# A nanobody against dolichyl-diphosphooligosaccharide–protein glycosyltransferase subunit 2

The target, from Flavobacteriaceae and possibly a single domain of the protein, has the sequence: MNLLKFKDWKKKAENLFGENIEDWKFQCPSCKGVQTLKDFKEAKIKDPETKFYFSCIGRWVENKGCKWTLGGLLQIHKTEVINKDGESIPVFEFDNSTVEK

The starting nanobody has the sequence: QVQLQESGGGLVQAGGSLRLSCAASGSISSFDAVGWYRQAPGKQREFVAISTPLFDFYAGSVKGRFTISRDNAKNTVYLQMNSLEPEDTAVYYCNVRRDGVDYWGQGTQVTVSA

Folding the sequences together gives this model.
Amino acid sequence: MNLLKFKDWKKKAENLFGENIEDWKFQCPSCKGVQTLKDFKEAKIKDPETKFYFSCIGRWVENKGCKWTLGGLLQIHKTEVINKDGESIPVFEFDNSTVEK
Amino acid sequence: QVQLQESGGGLVQAGGSLRLSCAASGSISSFDAVGWYRQAPGKQREFVAISTPLFDFYAGSVKGRFTISRDNAKNTVYLQMNSLEPEDTAVYYCNVRRDGVDYWGQGTQVTVSA
């Protein structure tokens, strides 16, 4: 289990994808599908900002992803992020497969 | 069932500041998101700010001037509004989401005079 402060986690994402959060790529730990906040917005999913980093897009889009979401009884996530309130938030892993060296 | 009560609205001159408060029944740490929307006369309700457990997002028109925050111990959400402009005149609504359900306050009037 990786426990990261938000600023360190954010810097890691910015190094991989740039400063635009909409381009940050997250991988569902169940189906291995890759999703972004931009994908949620283009699919017109309600309140996409509360979902894209821990809930698979397949909960709202047919034939894409799966029905997985973090915070259930089965914990398969590898990273939790400490927010500004000191709470530990489980997150999907970043997908860096398209950012090869 | 969540009850929300906004306060802190009023009349302010352009360039001034206001801080809106939204008191929530129950623990705000359990909400999926908390946020602020506004509606000017004759216009649709528009997004202002939203705070999730990890991210705060703002409408482009208010970014850099408005700050959403929360005090979990007081179950209160705040909107600090600086450098107010007449175009910010609207009724401001507190919004929370829990278990996919939106809850709204009754709104507080903010009026910015030239």

Residues are numbered sequentially along each chain, without an antibody numbering scheme. All structures and changes in binding described here are computed, and none is measured.

The site combines a hydrophobic patch, including target F6, W9, I21, F52, Y53, V81 and I89, with charged loops bearing K46, D47, K84 and D85. The nanobody's CDR2 lies across the patch, CDR3 meets target K46 and D47, and framework residues R70 and N72 reach target D85. Each variant is made from, and compared with, the best design so far, called the working design. Substitutions always refer to the nanobody.

## 1. L54R

L54R is predicted to destabilize binding. The original CDR2 leucine rests against target F6, W9, Y53, V81 and I89. Arginine brings a long, charged side chain to these largely nonpolar neighbours, and burying that charge is probably costly. The variant has no reliable modelled pose, so its contacts are unknown.

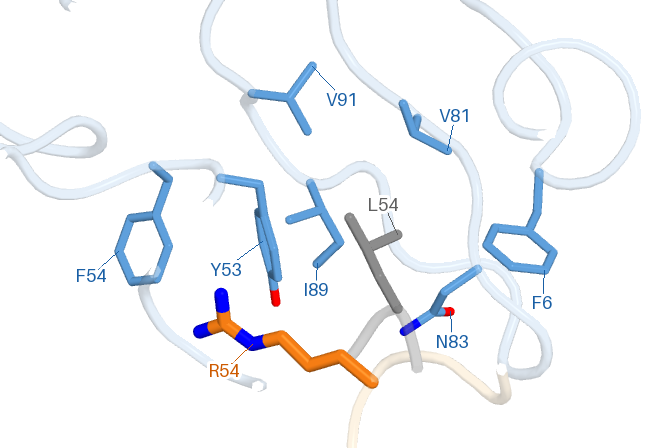
L54R beside target F6, Y53, V81 and I89, with the old side chain gray, the new one orange and target residues blue. The close-ups each come from a single predicted structure, whose polar contacts are dashed; the text goes by what most predictions agree on, which may be fewer bonds.

## 2. F57E

The F57E variant is expected to associate less readily than the working design. In CDR2, F57 lies against target I21, L37 and E49. The model cannot place the variant with confidence, but glutamate would plausibly give up nonpolar contact and bring a negative charge near target E49.

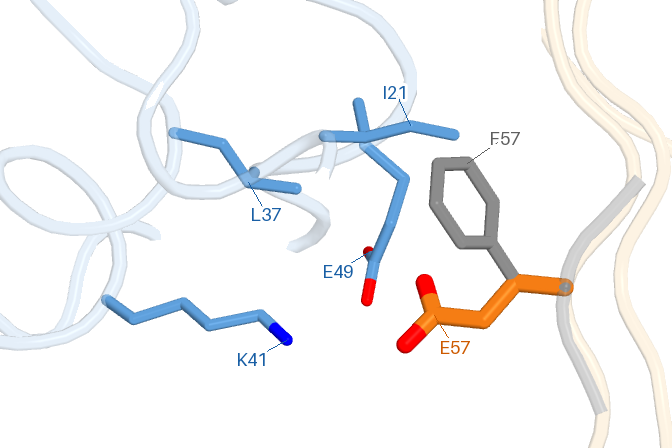
F57E, laid onto the earlier design's pose, with target I21, L37, K41 and E49.

## 3. S29T, F55Y and D56E

With S29T, F55Y and D56E together, predicted affinity decreases. Nanobody S29 in CDR1 only grazes target E87. In CDR2, F55 nestles among target F6, W9, I21, W24, F52 and Y53, while D56 forms a salt bridge with target K84. An added hydroxyl could disturb the pocket, or a longer acid the bridge, but no dependable pose emerges to distinguish these possibilities.

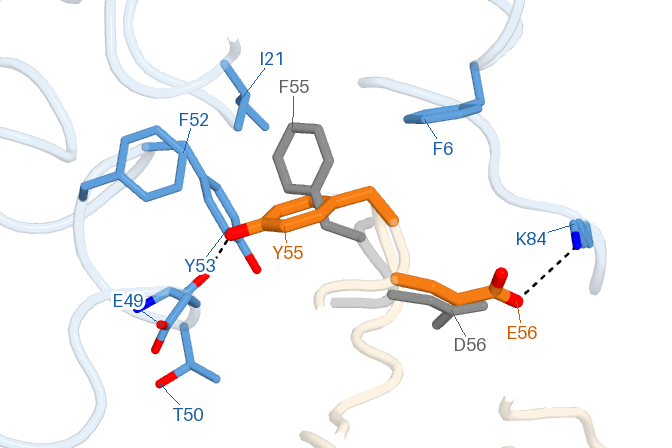
F55Y and D56E with target F6, I21, F52, Y53 and K84.

## 4. G100D

G100D is computed to be roughly neutral for binding. The CDR3 glycine has no consistent target contact. Aspartate lies against target K46, makes a backbone hydrogen bond to it and forms a salt bridge with target K51; nanobody D32 also settles against target T50. The new charge sits near target D47, however, and repulsion may offset these gains. The working design keeps glycine.

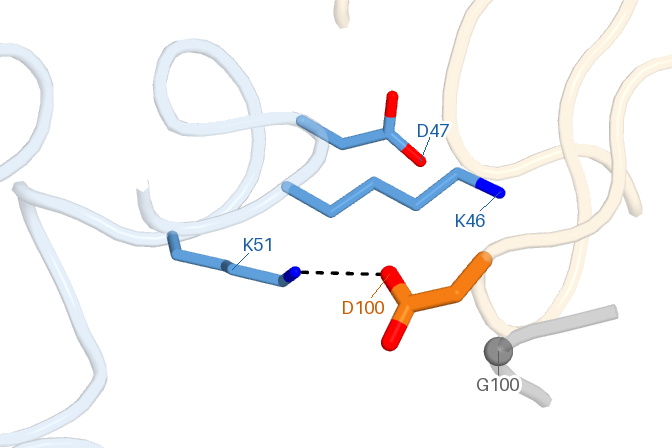
G100D with target K46, D47 and K51.

## 5. T52K

The T52K variant is predicted to associate about as readily as the working design. The CDR2 threonine packs against target E49 and T50; lysine keeps the T50 contact and forms a salt bridge with E49. Elsewhere, nanobody S51 and R70 gain contacts with target K84 and D85, while nanobody F57 and R97 lose packing against target L37 and D47. The changes appear to balance, and threonine stays.

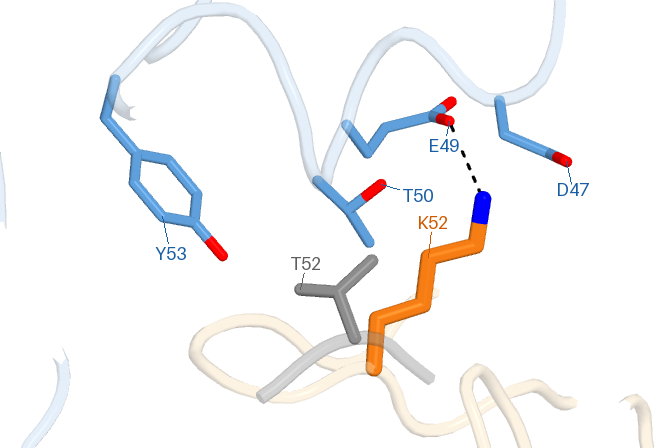
T52K with target D47, E49, T50 and Y53.

## 6. L54W

The L54W variant's predicted affinity decreases. Tryptophan is hydrophobic, like the leucine it replaces, but its rigid double ring may be too large for the space bounded by target F6, W9, Y53, V81 and I89. Without a trustworthy pose, crowding remains an inference.

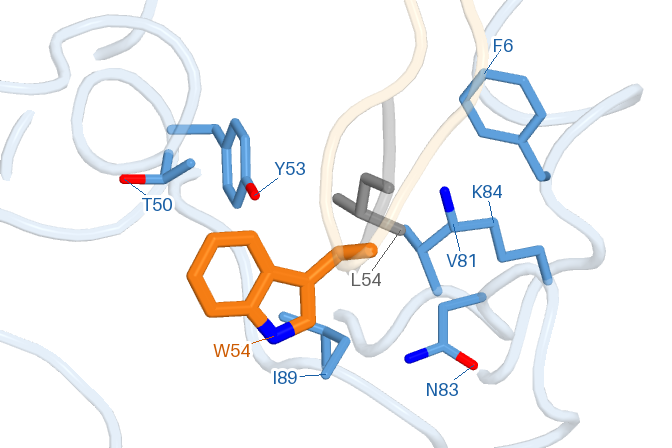
L54W with target F6, Y53, V81, N83 and I89.

## 7. D102Y

D102Y is predicted to stabilize binding, and the variant becomes the working design. The CDR3 aspartate forms a salt bridge with target K46 but also lies near the like-charged target D47. Tyrosine packs against both and hydrogen-bonds to D47. In this setting, added packing and relief from repulsion seem to outweigh the lost bridge.

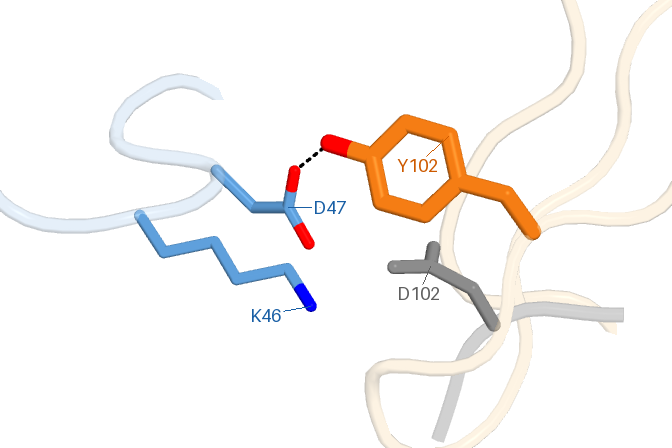
D102Y with target K46 and D47.

## 8. D32N, F57Y and G100R

The variant combining D32N, F57Y and G100R is expected to associate far less readily than the working design. Beforehand, nanobody D32 in CDR1 brushes target T50, F57 contacts target I21, L37, E49 and F52, and the G100 backbone hydrogen-bonds to target K46. The variant's placement is uncertain. Arginine near a lysine or a hydroxyl near nonpolar residues could each be unfavorable, but neither is isolated here.

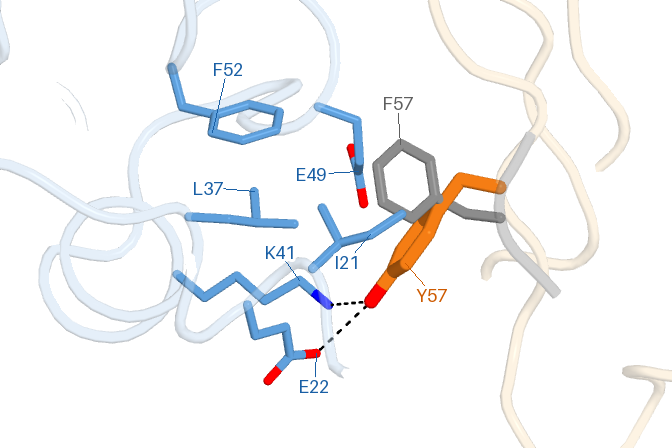
F57Y with target I21, E22, L37, K41, E49 and F52.

## 9. F55W

With F55W, predicted affinity falls sharply. Phenylalanine already sits closely among target F6, W9, I21, W24, F52 and Y53. No convincing pose is found for tryptophan, and the likeliest explanation is that this pocket cannot accommodate the larger ring.

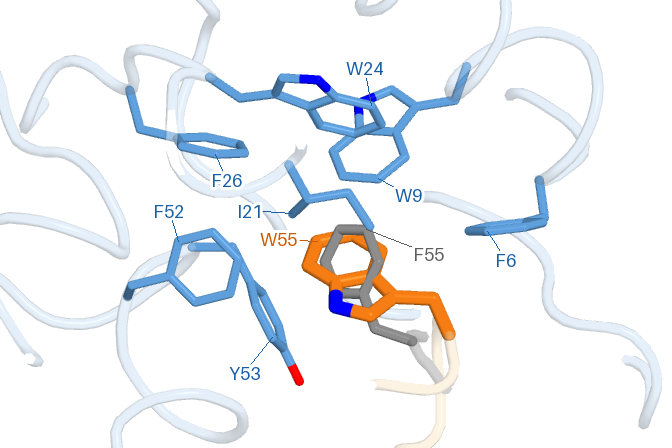
F55W with target F6, W9, I21, W24, F52 and Y53.

## 10. P53N and F55L

Together, P53N and F55L are computed to stabilize binding, and both enter the working design. In CDR2, asparagine preserves proline's backbone hydrogen bond to target N83 and its contact with target I89. It adds a hydrogen bond to target Y53, as does nanobody T52. Leucine touches the same pocket residues as phenylalanine, so an aromatic ring appears unnecessary there.

Nanobody L54 and R97 lose packing against target I89 and D47, respectively. The new hydrogen bonds may explain the net gain, though neither substitution can be credited alone.

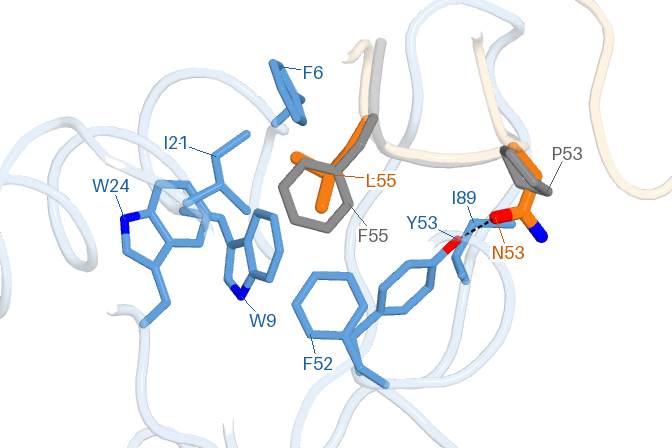
P53N and F55L with target F6, W9, I21, W24, F52, Y53 and I89.

## 11. T52N

The T52N variant is predicted to associate less readily than the working design. Threonine packs against target E49 and T50 and hydrogen-bonds to target Y53. Asparagine keeps that bond, lies against Y53 and adds a bond to the E49 backbone, but gives up the original packing. Since the neutral lysine variant retains contact with target T50, that contact may matter more than an extra hydrogen bond.

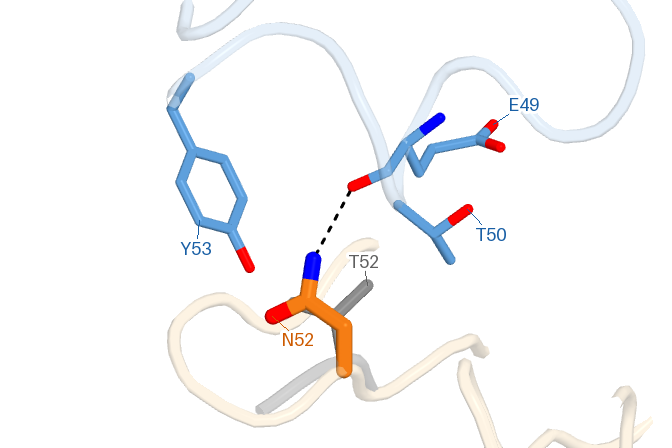
T52N with target E49, T50 and Y53.

## 12. D56L and R97K

With D56L and R97K, predicted affinity decreases greatly. In the working design, nanobody D56 pairs with target K84, and R97 in CDR3 forms salt bridges with target D47 and E49. Leucine cannot form a salt bridge, whereas lysine keeps the positive charge with a shorter reach. The pose is unresolved, and the two effects cannot be separated.

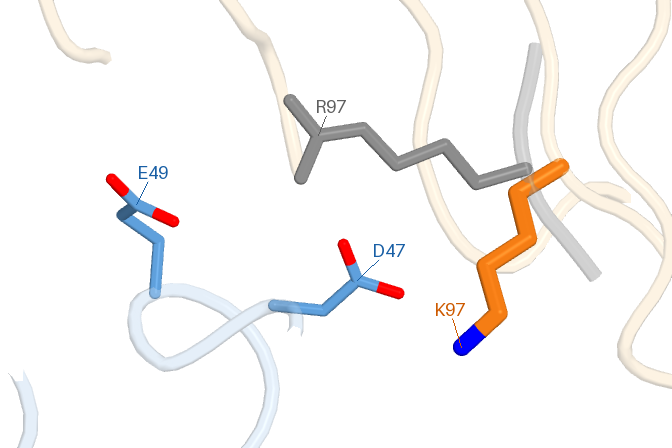
R97K, laid onto the earlier design's pose, with target D47 and E49.

## 13. D56L, R97K and G100D

The combination of D56L, R97K and G100D is predicted to be strongly destabilizing for binding. Nanobody L56 loses the bridge to target K84 and merely brushes target I21. K97 bridges to target D47 and hydrogen-bonds to target T50, but loses E49 and approaches the like-charged target K51.

Nanobody D100 scarcely reaches target K46 and K51, forfeiting glycine's backbone bond. Nanobody Y102 gains packing against target K46, while L55 loses target W24. The lost polar interactions plausibly dominate.

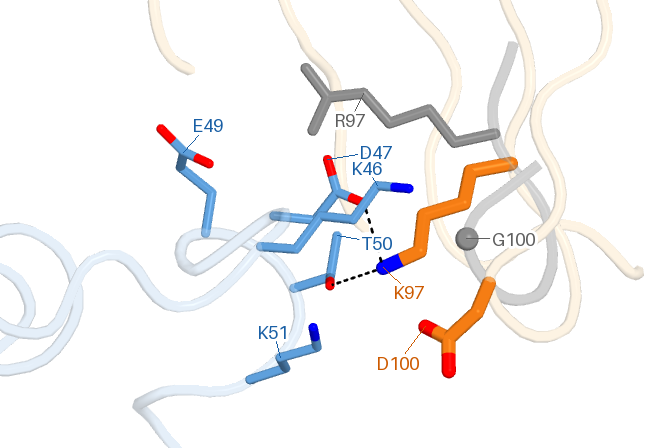
R97K and G100D with target K46, D47, E49, T50 and K51.

## 14. I28L and D56L

The variant carrying I28L and D56L is expected to associate far less readily than the working design, and it has no reliable pose. Nanobody I28 in CDR1 makes no lasting target contact, although replacing it could alter the loop. D56L is common to this and the preceding two variants, making loss of the bridge to target K84 the leading suspect.

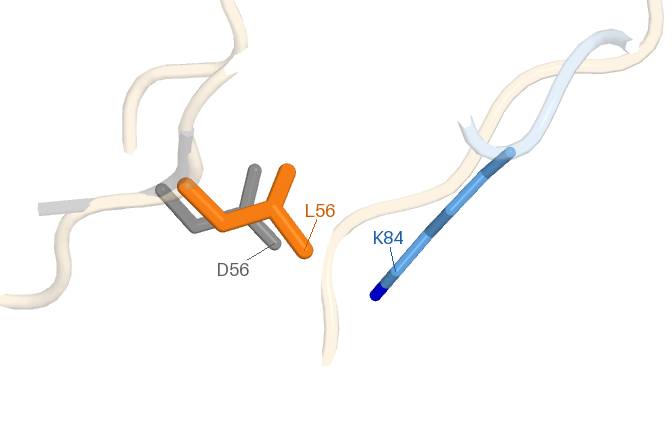
D56L with target K84.

## 15. F57Y

With F57Y alone, predicted affinity decreases. Tyrosine hydrogen-bonds to target E22 and K41 and lies against E22 and L37, but loses phenylalanine's contacts with target I21, E49 and F52. Nanobody Y102 gains packing against target K46. The hydroxyl appears to draw the ring toward polar partners, whose exposed hydrogen bonds may not repay the lost packing.

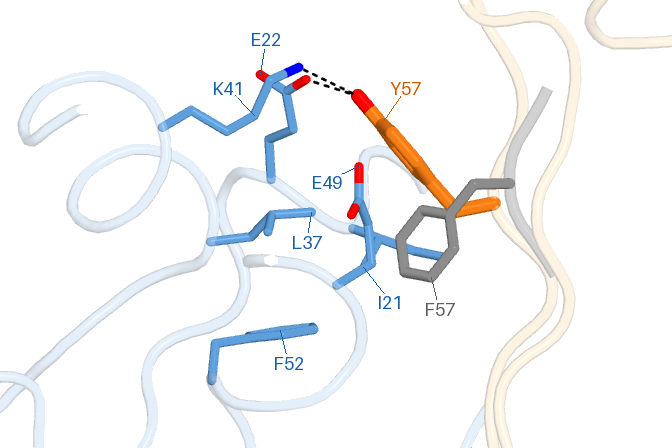
F57Y with target I21, E22, L37, K41, E49 and F52.

## 16. R97M and G100Y

R97M with G100Y is computed to destabilize binding severely. Methionine touches target D47 and T50 but cannot reproduce arginine's salt bridges to D47 and E49. Tyrosine rests against target K51, and the backbone bond to target K46 disappears. Packing seems a poor replacement for these polar interactions, though each substitution's share is unknown.

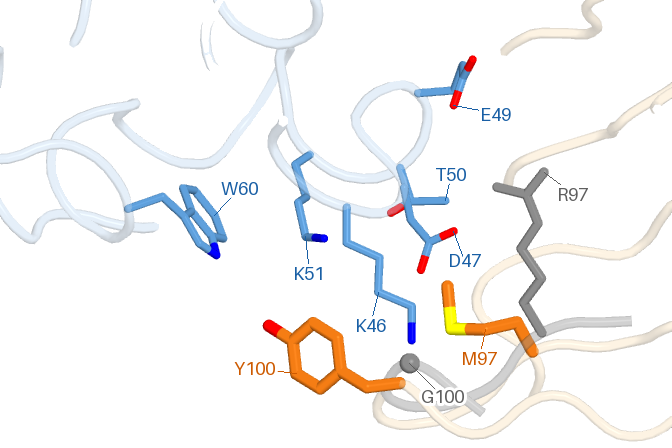
R97M and G100Y with target K46, D47, E49, T50, K51 and W60.

## 17. D32A, N53G and L54M

The variant with D32A, N53G and L54M is predicted to associate much less readily than the working design. Alanine shortens a side chain that rests on target T50. Glycine removes the side chain that reaches target Y53 and I89, and may loosen CDR2. Methionine replaces the branched leucine beside target F6, W9, Y53 and V81. With no secure pose, any of these could be responsible.

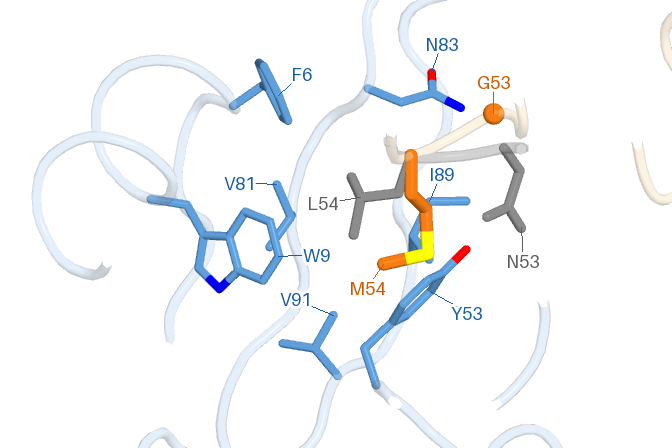
N53G and L54M, laid onto the earlier design's pose, with target F6, W9, Y53, V81, N83 and I89.

## 18. A33G, R97K and Y102D

With A33G, R97K and Y102D, predicted affinity increases, and all three enter the working design. Glycine in CDR1, like alanine, only skims target T50. Lysine packs against and bridges to target D47, but loses arginine's bridge to E49. Aspartate trades tyrosine's contacts with target D47 for the original K46 salt bridge and its accompanying repulsion from D47. Nanobody L55 loses target W24.

These contacts do not readily explain the gain. The result does suggest that the preference at position 102 depends on its surroundings, and it casts further suspicion on D56L in the earlier R97K variants.

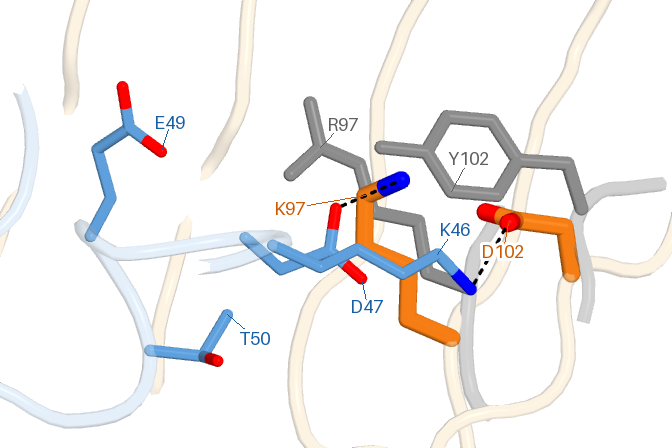
R97K and Y102D with target K46, D47, E49 and T50.

## 19. D32N, L54I and G100W

D32N, L54I and G100W together are predicted to destabilize binding. Asparagine has less contact with target T50 than aspartate does. Isoleucine keeps most of leucine's neighbours, gaining target F6 and losing N83, while nanobody L55 loses target Y53. Tryptophan lies against target K51 without glycine's backbone bond to K46. Several small losses may add up, and the working design is unchanged.

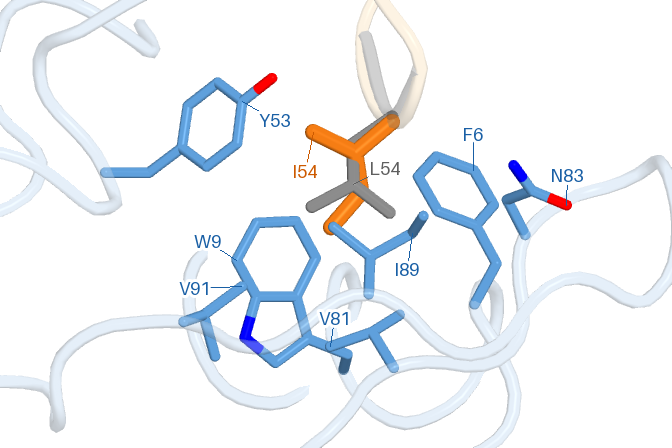
L54I with target F6, W9, Y53, V81, N83, I89 and V91.

## The final design

The best design overall is variant 18, with the sequence: QVQLQESGGGLVQAGGSLRLSCAASGSISSFDGVGWYRQAPGKQREFVAISTNLLDFYAGSVKGRFTISRDNAKNTVYLQMNSLEPEDTAVYYCNVKRDGVDYWGQGTQVTVSA

It differs from the start by A33G, P53N, F55L and R97K, position 102 having returned to aspartate. Its interface is modelled with confidence, and its predicted binding is far better than that of the starting nanobody.

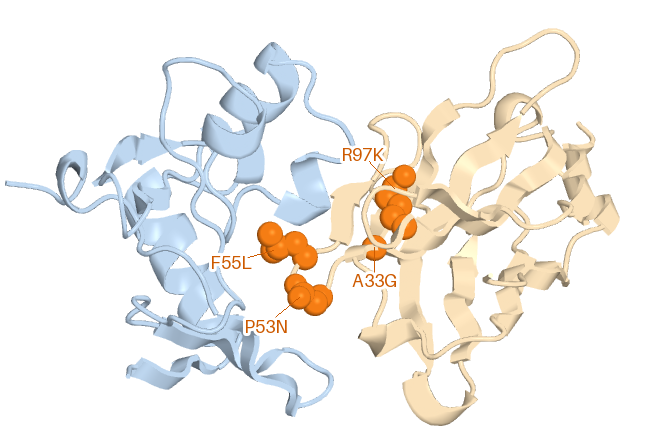
The final complex, with the target pale blue, the nanobody pale orange and side chains that differ from the start shown as orange spheres.

## What the target asks of a binder

The predictions favor a CDR2 with moderately sized hydrophobic side chains: leucine at 54, leucine or phenylalanine at 55, and phenylalanine at 57. They disfavor tryptophan at 54 or 55, arginine at 54, and glutamate or tyrosine at 57.

Around this core, they favor T52, which packs against target T50, and N53, introduced together with L55; both hydrogen-bond to target Y53. Nanobody D56 is best kept for its bridge to target K84, since every variant altering it fares worse, although always alongside other substitutions. Framework N72 supplies a hydrogen bond to target D85.

In CDR3, the predictions favor a positive side chain at 97 facing target D47, and glycine at 100, whose backbone bonds to target K46. Aspartate at 100 is tolerated on its own, whereas bulky residues there occur only in poorer combinations. Position 102 can take tyrosine or aspartate, depending on context. Throughout, a new hydrogen bond or salt bridge is expected to help little if it costs existing packing.